# Reading a minibinder interface on a DUF6869 protein

A tryptophan in a loop was the landmark of this site, met by both helices of a 77-residue starting minibinder. It belonged to the target, a DUF6869 domain-containing protein from Pseudomonadota. All structures and binding effects described here were computed, and none was measured.

Target sequence: MDSYDRWKQLGRPVGYLMECWLAAQSPDPQVKEEYGWAFMEPVDDARDNPERAWEYILFAANDPRFSGHHMGVMAAGALEDLLSHHGPAFIDLVEKEAQTNPRFAWMLGGVWKFQMSDEIWNRVQAVWNRRGWDGTPAEVL

Starting binder: GRELTEEEKEKVRERVRIPVTMLYIEAKADAVAISNKLGPEELTEILSKAFQKIDALLPEIIEAISKEVIKEEEEAS

Here is the predicted structure of the unmutated complex.
């Protein structure tokens, strides 16, 4: 039984998917092949099942196994896509989380404008902590 | 090298999507992570050049995955 089938058998738990998502970052091609599906789930859900994508984003923001690089990948992937596809529905939640969760505020700094409206983009920029733009050290997380 | 069936073309599209999406997202994350106080315009230009390189690789990725799909279908028959 591959990891995808096991995830479904377990009832699609967030934690299991996010462990597989971390494994998908491996440089080993065989490991990437086994877990590549997990990389795609937050990206697809950011468009098609945004409440679920939000759960994955928050898991990464709150779990110390996710390095600065992992949070940057989540930001440029699912979080940016969530704000591009569902900005009006999630911007209040994003602002609230950024104001109360320093790791999330830092992750948000890795988001590009992409397809966001100017309003959503301006509100994102107002609450983020700009890792990589202003030299803010990853260790403040 | 034979021509792909429509079913095989769909398999190729689904399998190509994973490495291509990884490449684009990783390029965006790396551009932010390696910047040393570059402005957003400069980072956007660097990212645009990275995307152009990924787009140039797309035919090779499609070809490699197409060969895998053909091999799998021939071994299954």
């Amino acid at each position: 039984m591959d990891s995808y089938d096991r995830w479904k058998q377990l009832g699609r738990p967030v934690g299991y998917l996010m462990e597989c998502w971390l494994a998908a970052q491996s440089p080993d091609p065989q490991v990437k092949e086994e877990y590549g599906w997990a990389f795609m789930e937050p990206v697809d859900d950011a468009r098609d099942n945004p409440e679920r994508a939000w759960e994955y984003i928050l898991f990464a923001a709150n779990d110390p196994r996710f390095s600065g690089h992992h949070m940057g990948v989540m930001a440029a992937g699912a979080l940016e896509d969530l704000l591009s596809h569902h900005g009006p529905a999630f911007i209040d939640l994003v602002e609230k989380e950024a104001q109360t969760n320093p790791r999330f505020a830092w992750m948000l700094g890795g988001v590009w404008k992409f397809q966001m409206s100017d309003e959503i983009w301006n509100r994102v920029q107002a609450v983020w902590n700009r890792r990589g733009w202003d030299g803010t050290p990853a260790e403040v997380l | 090298g034979r021509e792909l069936t429509e079913e095989e073309k769909e398999k190729v599209r689904e399998r190509v999507r994973i490495p291509v999406t990884m490449l684009y997202i990783e390029a965006k994350a790396d551009a932010v992570a390696i910047s040393n106080k570059l402005g957003p315009e400069e980072l956007t230009e660097i990212l645009s050049k990275a995307f152009q390189k990924i787009d140039a690789l797309l035919p090779e990725i499609i070809e490699a995955i197409s060969k895998e799909v053909i091999k799998e279908e021939e071994e299954a028959s």

The binder's first helix ran from target Met40 and Asp44, past Phe39 and Val73, to Trp112 and Trp133. Each trial altered the best design so far, called the template.

## The patch around target Met40

Trial 1 made Arg17→Asp in the first helix, where the arginine had rested on target Met40 and formed a salt bridge with Asp44. The design ranked lower than the template. It could not be placed reliably on the target, but exchanging an attractive charge pair for neighbouring acids was a plausible cause.

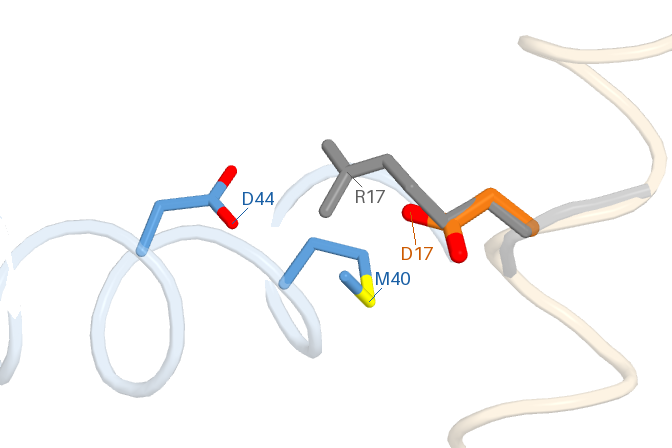
Binder Arg17→Asp is shown beside target Met40 and Asp44, with the old side chain gray, the new one orange and target residues blue. The close-ups each come from a single predicted structure, whose polar contacts are dashed; some don't hold up in repeat predictions, and the text doesn't count them.

Trial 2 moved one turn along to Thr21→Ile, at another contact with target Met40. This substitution was expected to hurt greatly. No dependable model of the complex emerged, so any role for the lost hydroxyl or the altered shape remained conjecture.

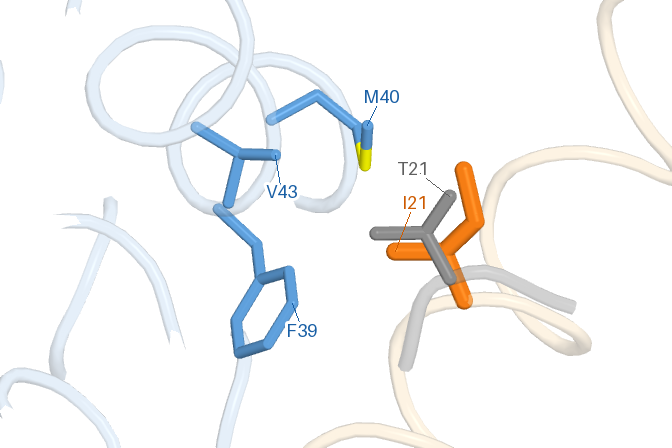
Binder Thr21→Ile is shown with target Phe39, Met40 and Val43.

## Along the first helix toward target Trp133

Trial 3 combined Glu26→Asp + Ser35→Ile. The glutamate had only grazed target Gln25 and Lys32, and the serine target Trp133. The pair ranked far lower and gave no trustworthy binding arrangement. Such faint original contacts did not explain so large a loss.

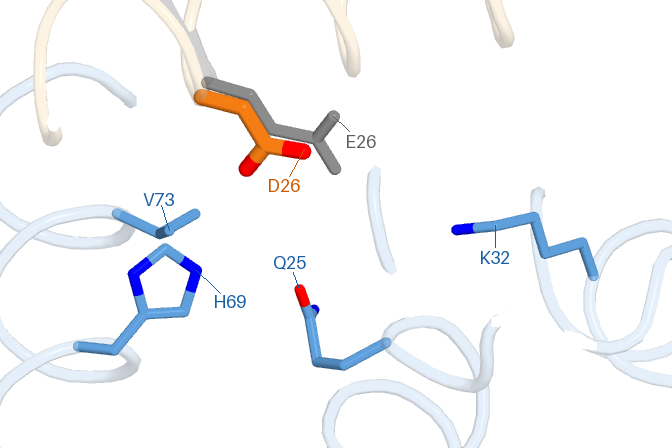
Binder Glu26→Asp appears among target Gln25, Lys32, His69 and Val73.

Trial 4 introduced Val32→Lys + Leu43→Met, one in each helix. Both old side chains had leaned on target Trp112 and Trp133. The design ranked far higher and became the template. Binder Lys32 kept the valine's packing against target Gly110 and both tryptophans, and added a hydrogen bond to the Val111 backbone. Its own backbone bonded to target Arg130, as did binder Asn36, while Met43 made no lasting contact. Lysine probably suited the spot because its long carbon stem could pack while its amine reached a backbone oxygen, despite the positive Arg130 nearby. The trial did not separate the two substitutions, however.

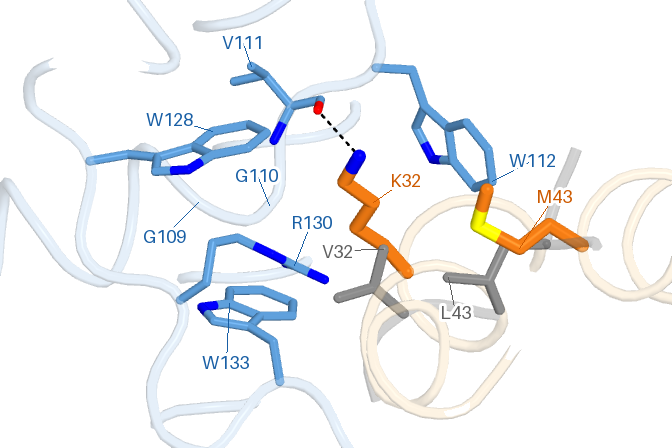
Binder Val32→Lys + Leu43→Met is shown with target Gly110, Val111, Trp112, Arg130 and Trp133.

Trial 5 tested Ile18→Val + Lys32→Leu. The isoleucine had covered target Gly36 and Met40, while the lysine both packed and hydrogen-bonded around target Trp112. Together the substitutions were expected to hurt. Each new residue kept the old packing partners, but position 32 lost its hydrogen bonds and binder Asn36 stopped resting on target Arg130. The missing polar contacts were a likely cause, though the shorter Val18 may have contributed.

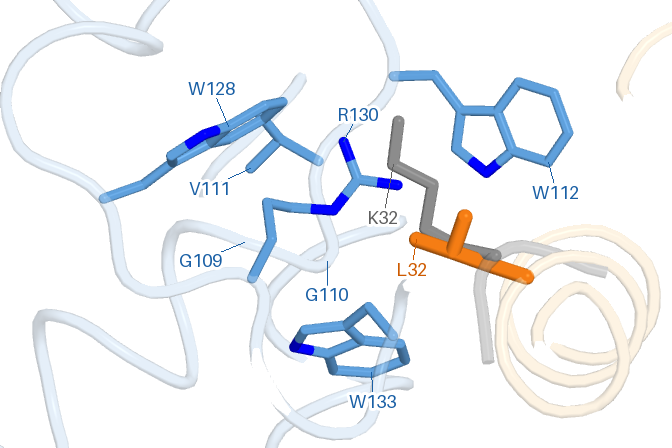
Binder Lys32→Leu appears beside target Val111, Trp112, Arg130 and Trp133.

Trial 6 changed the same lysine in Lys32→Leu + Ala33→Lys. The alanine had sat against target Trp133 and shared a backbone hydrogen bond with Gly135. This design ranked lower. Leu32 again packed without hydrogen bonds, and Lys33 merely brushed the target. A lysine one position along apparently could not stand in for the one removed, which made sense on a helix, where adjacent side chains point in different directions.

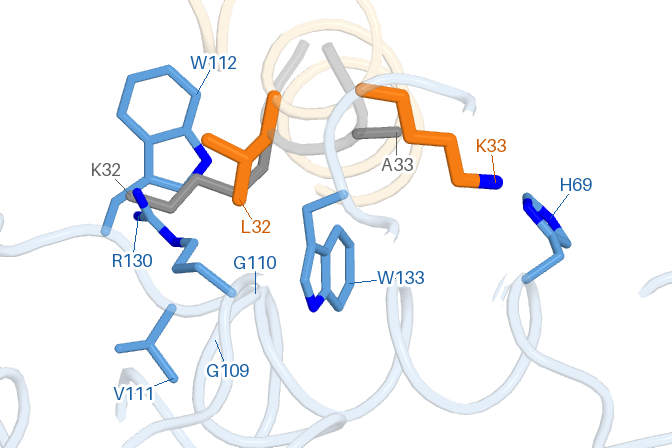
Binder Lys32→Leu + Ala33→Lys is drawn with target His69, Trp112, Arg130 and Trp133.

Trial 7 made Ile34→His at a position that had only skimmed target Trp133 and Asp134. The ranking was essentially unchanged, and the template stayed. The histidine lightly touched target Gly135, suggesting a peripheral position. Binder Ala29 lost contact with target Gly72, and binder Asn36 with target Arg130, at no evident cost.

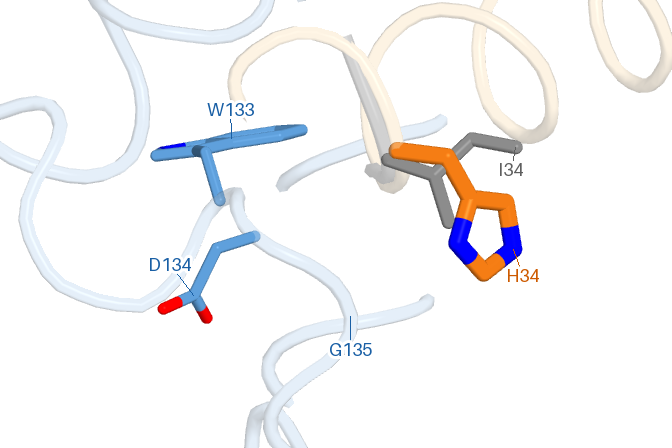
Binder Ile34→His is shown near target Trp133, Asp134 and Gly135.

## The helical face and the rim at target Arg130

Trial 8 paired Thr21→Trp + Ile65→Val. The threonine had touched target Met40, whereas the isoleucine, in the second helix, had no stable target partner. The result ranked below the template. Trp21 reached target Met40 and Val43, and Val65 stayed out of contact, so the contacts did not explain the decline. Isoleucine at position 21 had brought a larger setback against its own template, arguing against size as the only issue.

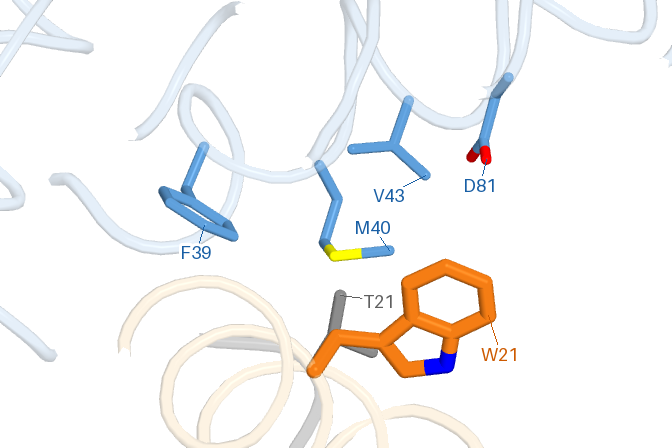
Binder Thr21→Trp appears with target Phe39, Met40, Val43 and Asp81.

Trial 9 made Lys32→Arg + Asn36→Asp. The lysine had bonded to target Val111 beside the tryptophans, and the asparagine had hydrogen-bonded to target Arg130 and lain against it and Asp134. The combination was expected to hurt. Arg32 retained the hydrogen bonds but packed against target Trp128 instead of Trp133, while Asp36 traded the asparagine's contacts for a salt bridge with target Arg130. The new charge pair perhaps failed to repay the disturbed packing.

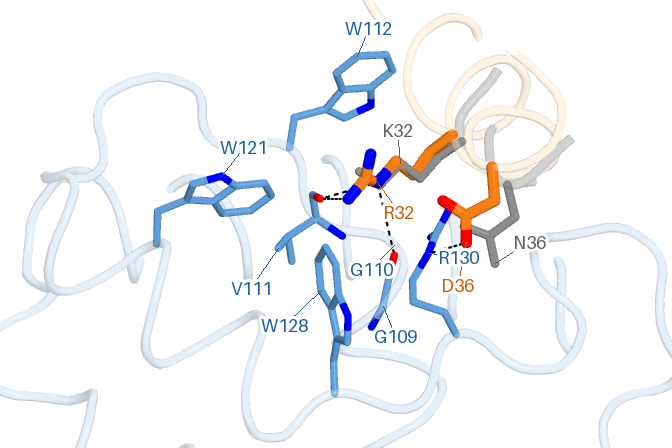
Binder Lys32→Arg + Asn36→Asp is shown with target Val111, Trp112, Trp128 and Arg130.

Trial 10 tested Ile18→Leu + Lys37→Ile. The isoleucine had met target Gly36 and Met40, and the lysine had lain along target Asp134 and bonded to its backbone. The design ranked lower. Leu18 added target Phe39 to its partners, but Ile37 made no persistent contact. Losing the hold on Asp134 may have outweighed the extra packing, since an isoleucine side chain cannot donate a hydrogen bond.

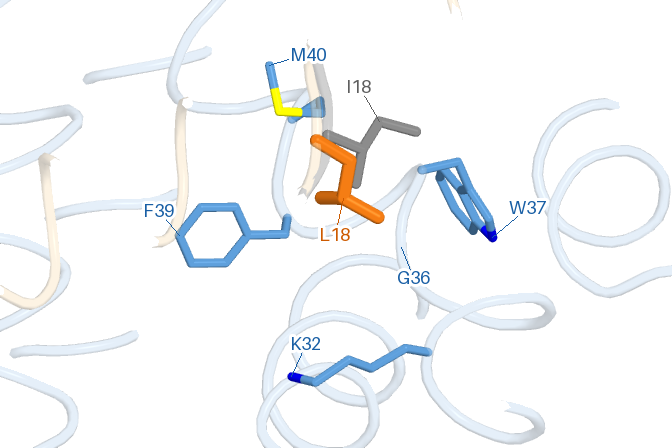
Binder Ile18→Leu is drawn beside target Gly36, Phe39 and Met40.

Trial 11 made Ile25→Trp, where the isoleucine had nestled among target Phe39, Val73, Ala76 and Gly77. A far lower ranking followed, and the binder's placement became uncertain. The small alanine and glycine probably let the helices approach closely, leaving too little room for an indole ring.

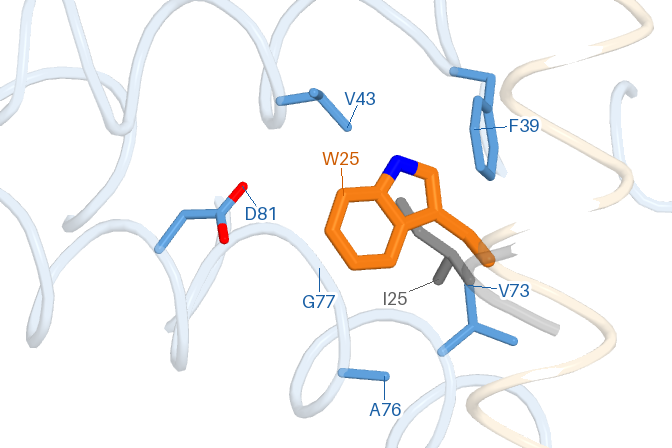
Binder Ile25→Trp appears among target Phe39, Val73, Ala76 and Gly77.

Trial 12 introduced Ala33→Tyr + Lys37→Phe, replacing residues that had packed against target Trp133 and Asp134, respectively. The pair was expected to hurt. Tyr33 reached target Trp106 as well as Trp133, and Phe37 stayed on Asp134, but the hydrogen bonds to the target backbone at Asp134 and Gly135 disappeared. Aromatic surface seemed a poor exchange for those bonds.

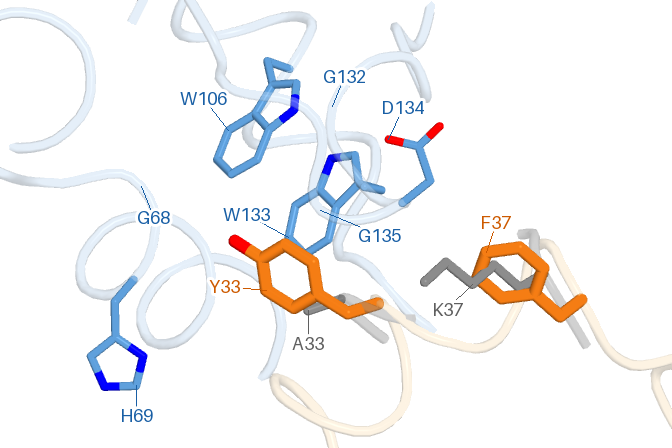
Binder Ala33→Tyr + Lys37→Phe is shown with target Trp106, Trp133, Asp134 and Gly135.

Trial 13 made Met22→Leu, where the methionine had spanned target Ala24, Lys32 and Phe39. The design ranked about level with the template and was not kept. Leu22 held only Phe39, which binder Thr21 now also touched. Hydrophobic cover for that ring may have been all the position needed.

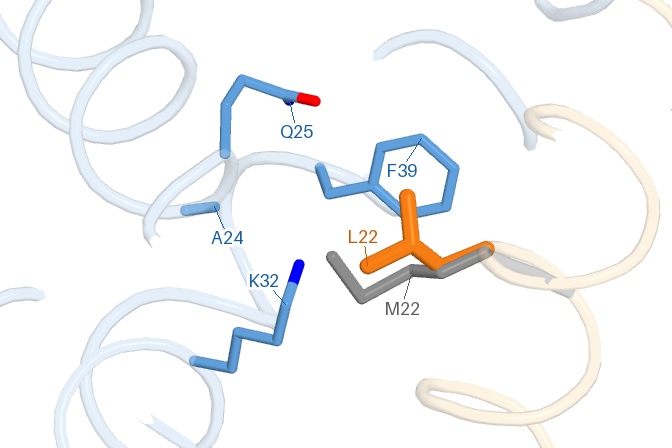
Binder Met22→Leu appears near target Ala24, Gln25, Lys32 and Phe39.

## The tryptophans and the second helix

Trial 14 combined Ala33→Met + Met43→Leu. The alanine had adjoined target Trp133, while Met43 had lacked a steady partner. The design ranked higher and became the template. Met33 packed against target Trp106 and Trp133, with backbone hydrogen bonds to Asp134 and Gly135, and the restored Leu43 regained target Trp112. Binder Asp30 and Ser35 gained hydrogen bonds to target His69 and Trp133, respectively. Flexible, uncharged methionine may have fitted where tyrosine and lysine had not, although either substitution could have supplied the gain. With position 43 back at leucine, Met43 was evidently unnecessary for ranking well above the start.

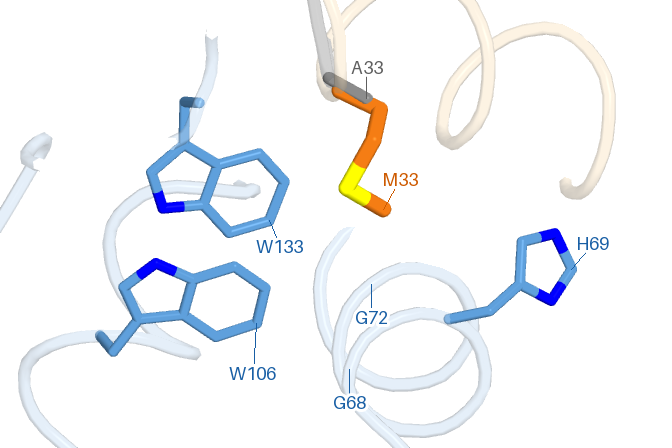
Binder Ala33→Met is drawn with target His69, Gly72, Trp106 and Trp133.

Trial 15 made Leu47→Ala in the second helix, where the leucine had pressed on target Trp112. This was expected to hurt. Alanine still touched the ring, but binder Met33 lost its backbone bond to target Asp134, and binder Ser35 its bonds to target Arg130 and Trp133. The larger side chain probably covered the tryptophan better and helped seat the neighbouring helix.

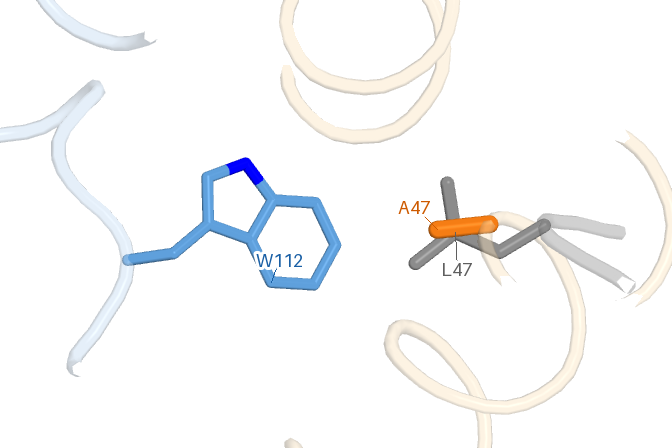
Binder Leu47→Ala is shown against target Trp112.

Trial 16 tested Pro40→Asp in the loop between the binder's helices, where the proline had no sustained target contact. The design ranked higher and was carried forward as the template. Asp40 also stayed out of contact. Elsewhere, binder Lys32 and Asn36 gained hydrogen bonds to the backbone of target Gly109, and Asn36 settled against target Arg130. In exchange, binder Lys32 left target Trp133, and binder Asp30 and Met33 lost their bonds to target His69 and Asp134. The benefit was presumably indirect, perhaps because replacing a rigid proline let the end of the first helix reposition.

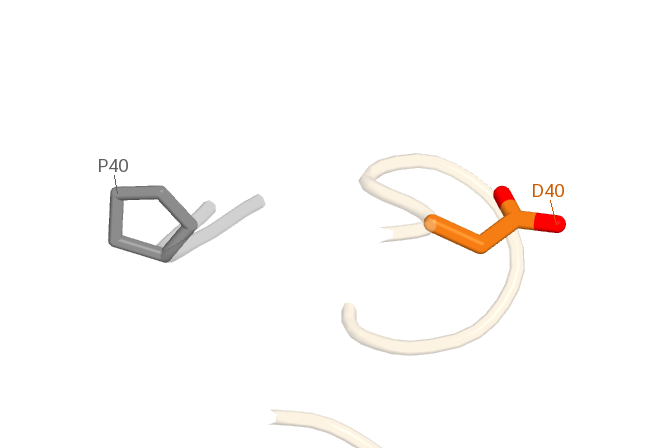
Binder Pro40→Asp is shown with the old binder laid onto the new pose and no target residue near enough to draw.

Trial 17 made Asp55→Tyr, at a second-helix position lying against target Phe114. The substitution was expected to make little difference, so the template was retained. Tyrosine met the same ring, suggesting that this edge had no strong preference between the acid and the aromatic.

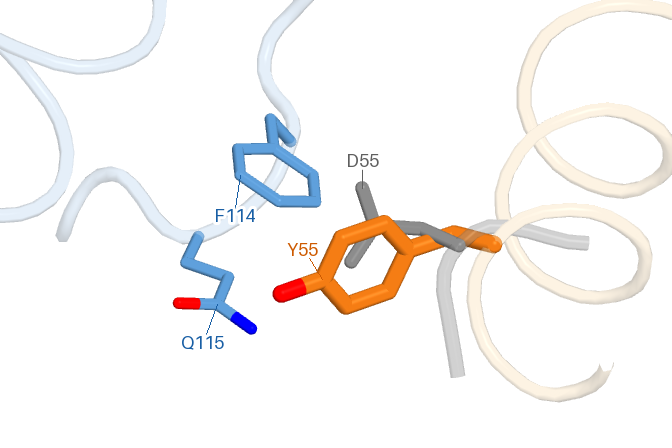
Binder Asp55→Tyr appears beside target Phe114 and Gln115.

## The interface as a whole

The best design came from trial 16 and carried Val32→Lys + Ala33→Met + Pro40→Asp. It ranked far higher than the start, with a confidently predicted interface.

Final binder: GRELTEEEKEKVRERVRIPVTMLYIEAKADAKMISNKLGDEELTEILSKAFQKIDALLPEIIEAISKEVIKEEEEAS

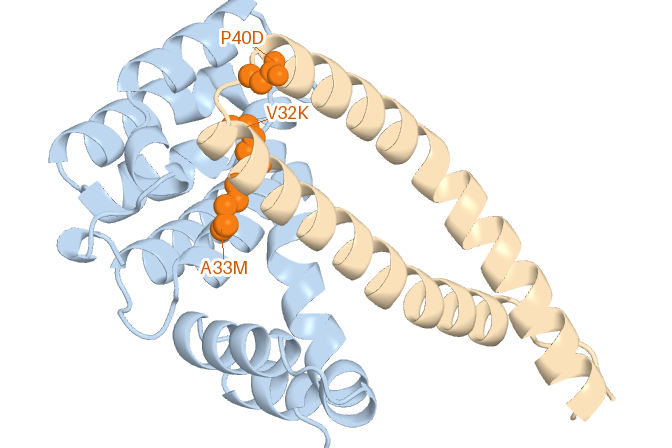
The final complex is shown with the target pale blue, the binder pale orange and the side chains that differ from the start as orange spheres.

Along the target's helical face, the predictions favored keeping the binder's original chemistry: positive Arg17 opposite target Asp44, Ile18 and the small Thr21 on target Met40, methionine or leucine at 22, and a compact Ile25 in the hydrophobic centre. Binder Lys28 formed a salt bridge with target Glu80 in both the starting and final models, though it was never varied.

Around target Trp112 and Trp133, they favored packing combined with hydrogen bonds to the target backbone. Binder Lys32 and Asn36 offered both, supported by a flexible hydrophobic Met33 and by Lys37 on target Asp134, although these positions were only tested in paired substitutions. Binder Leu47 and the untested Phe51 covered Trp112 from the second helix, and aspartate was preferred to proline at loop position 40.

The predictions disfavored an acid at binder position 17, isoleucine at 21, tryptophan at 25, alanine at 47 and the pair Glu26→Asp + Ser35→Ile. With less certainty about the individual causes, they also argued against tryptophan at 21, leucine or arginine at 32, and aromatic rings at 33 and 37 that added surface while giving up hydrogen bonds to the target backbone.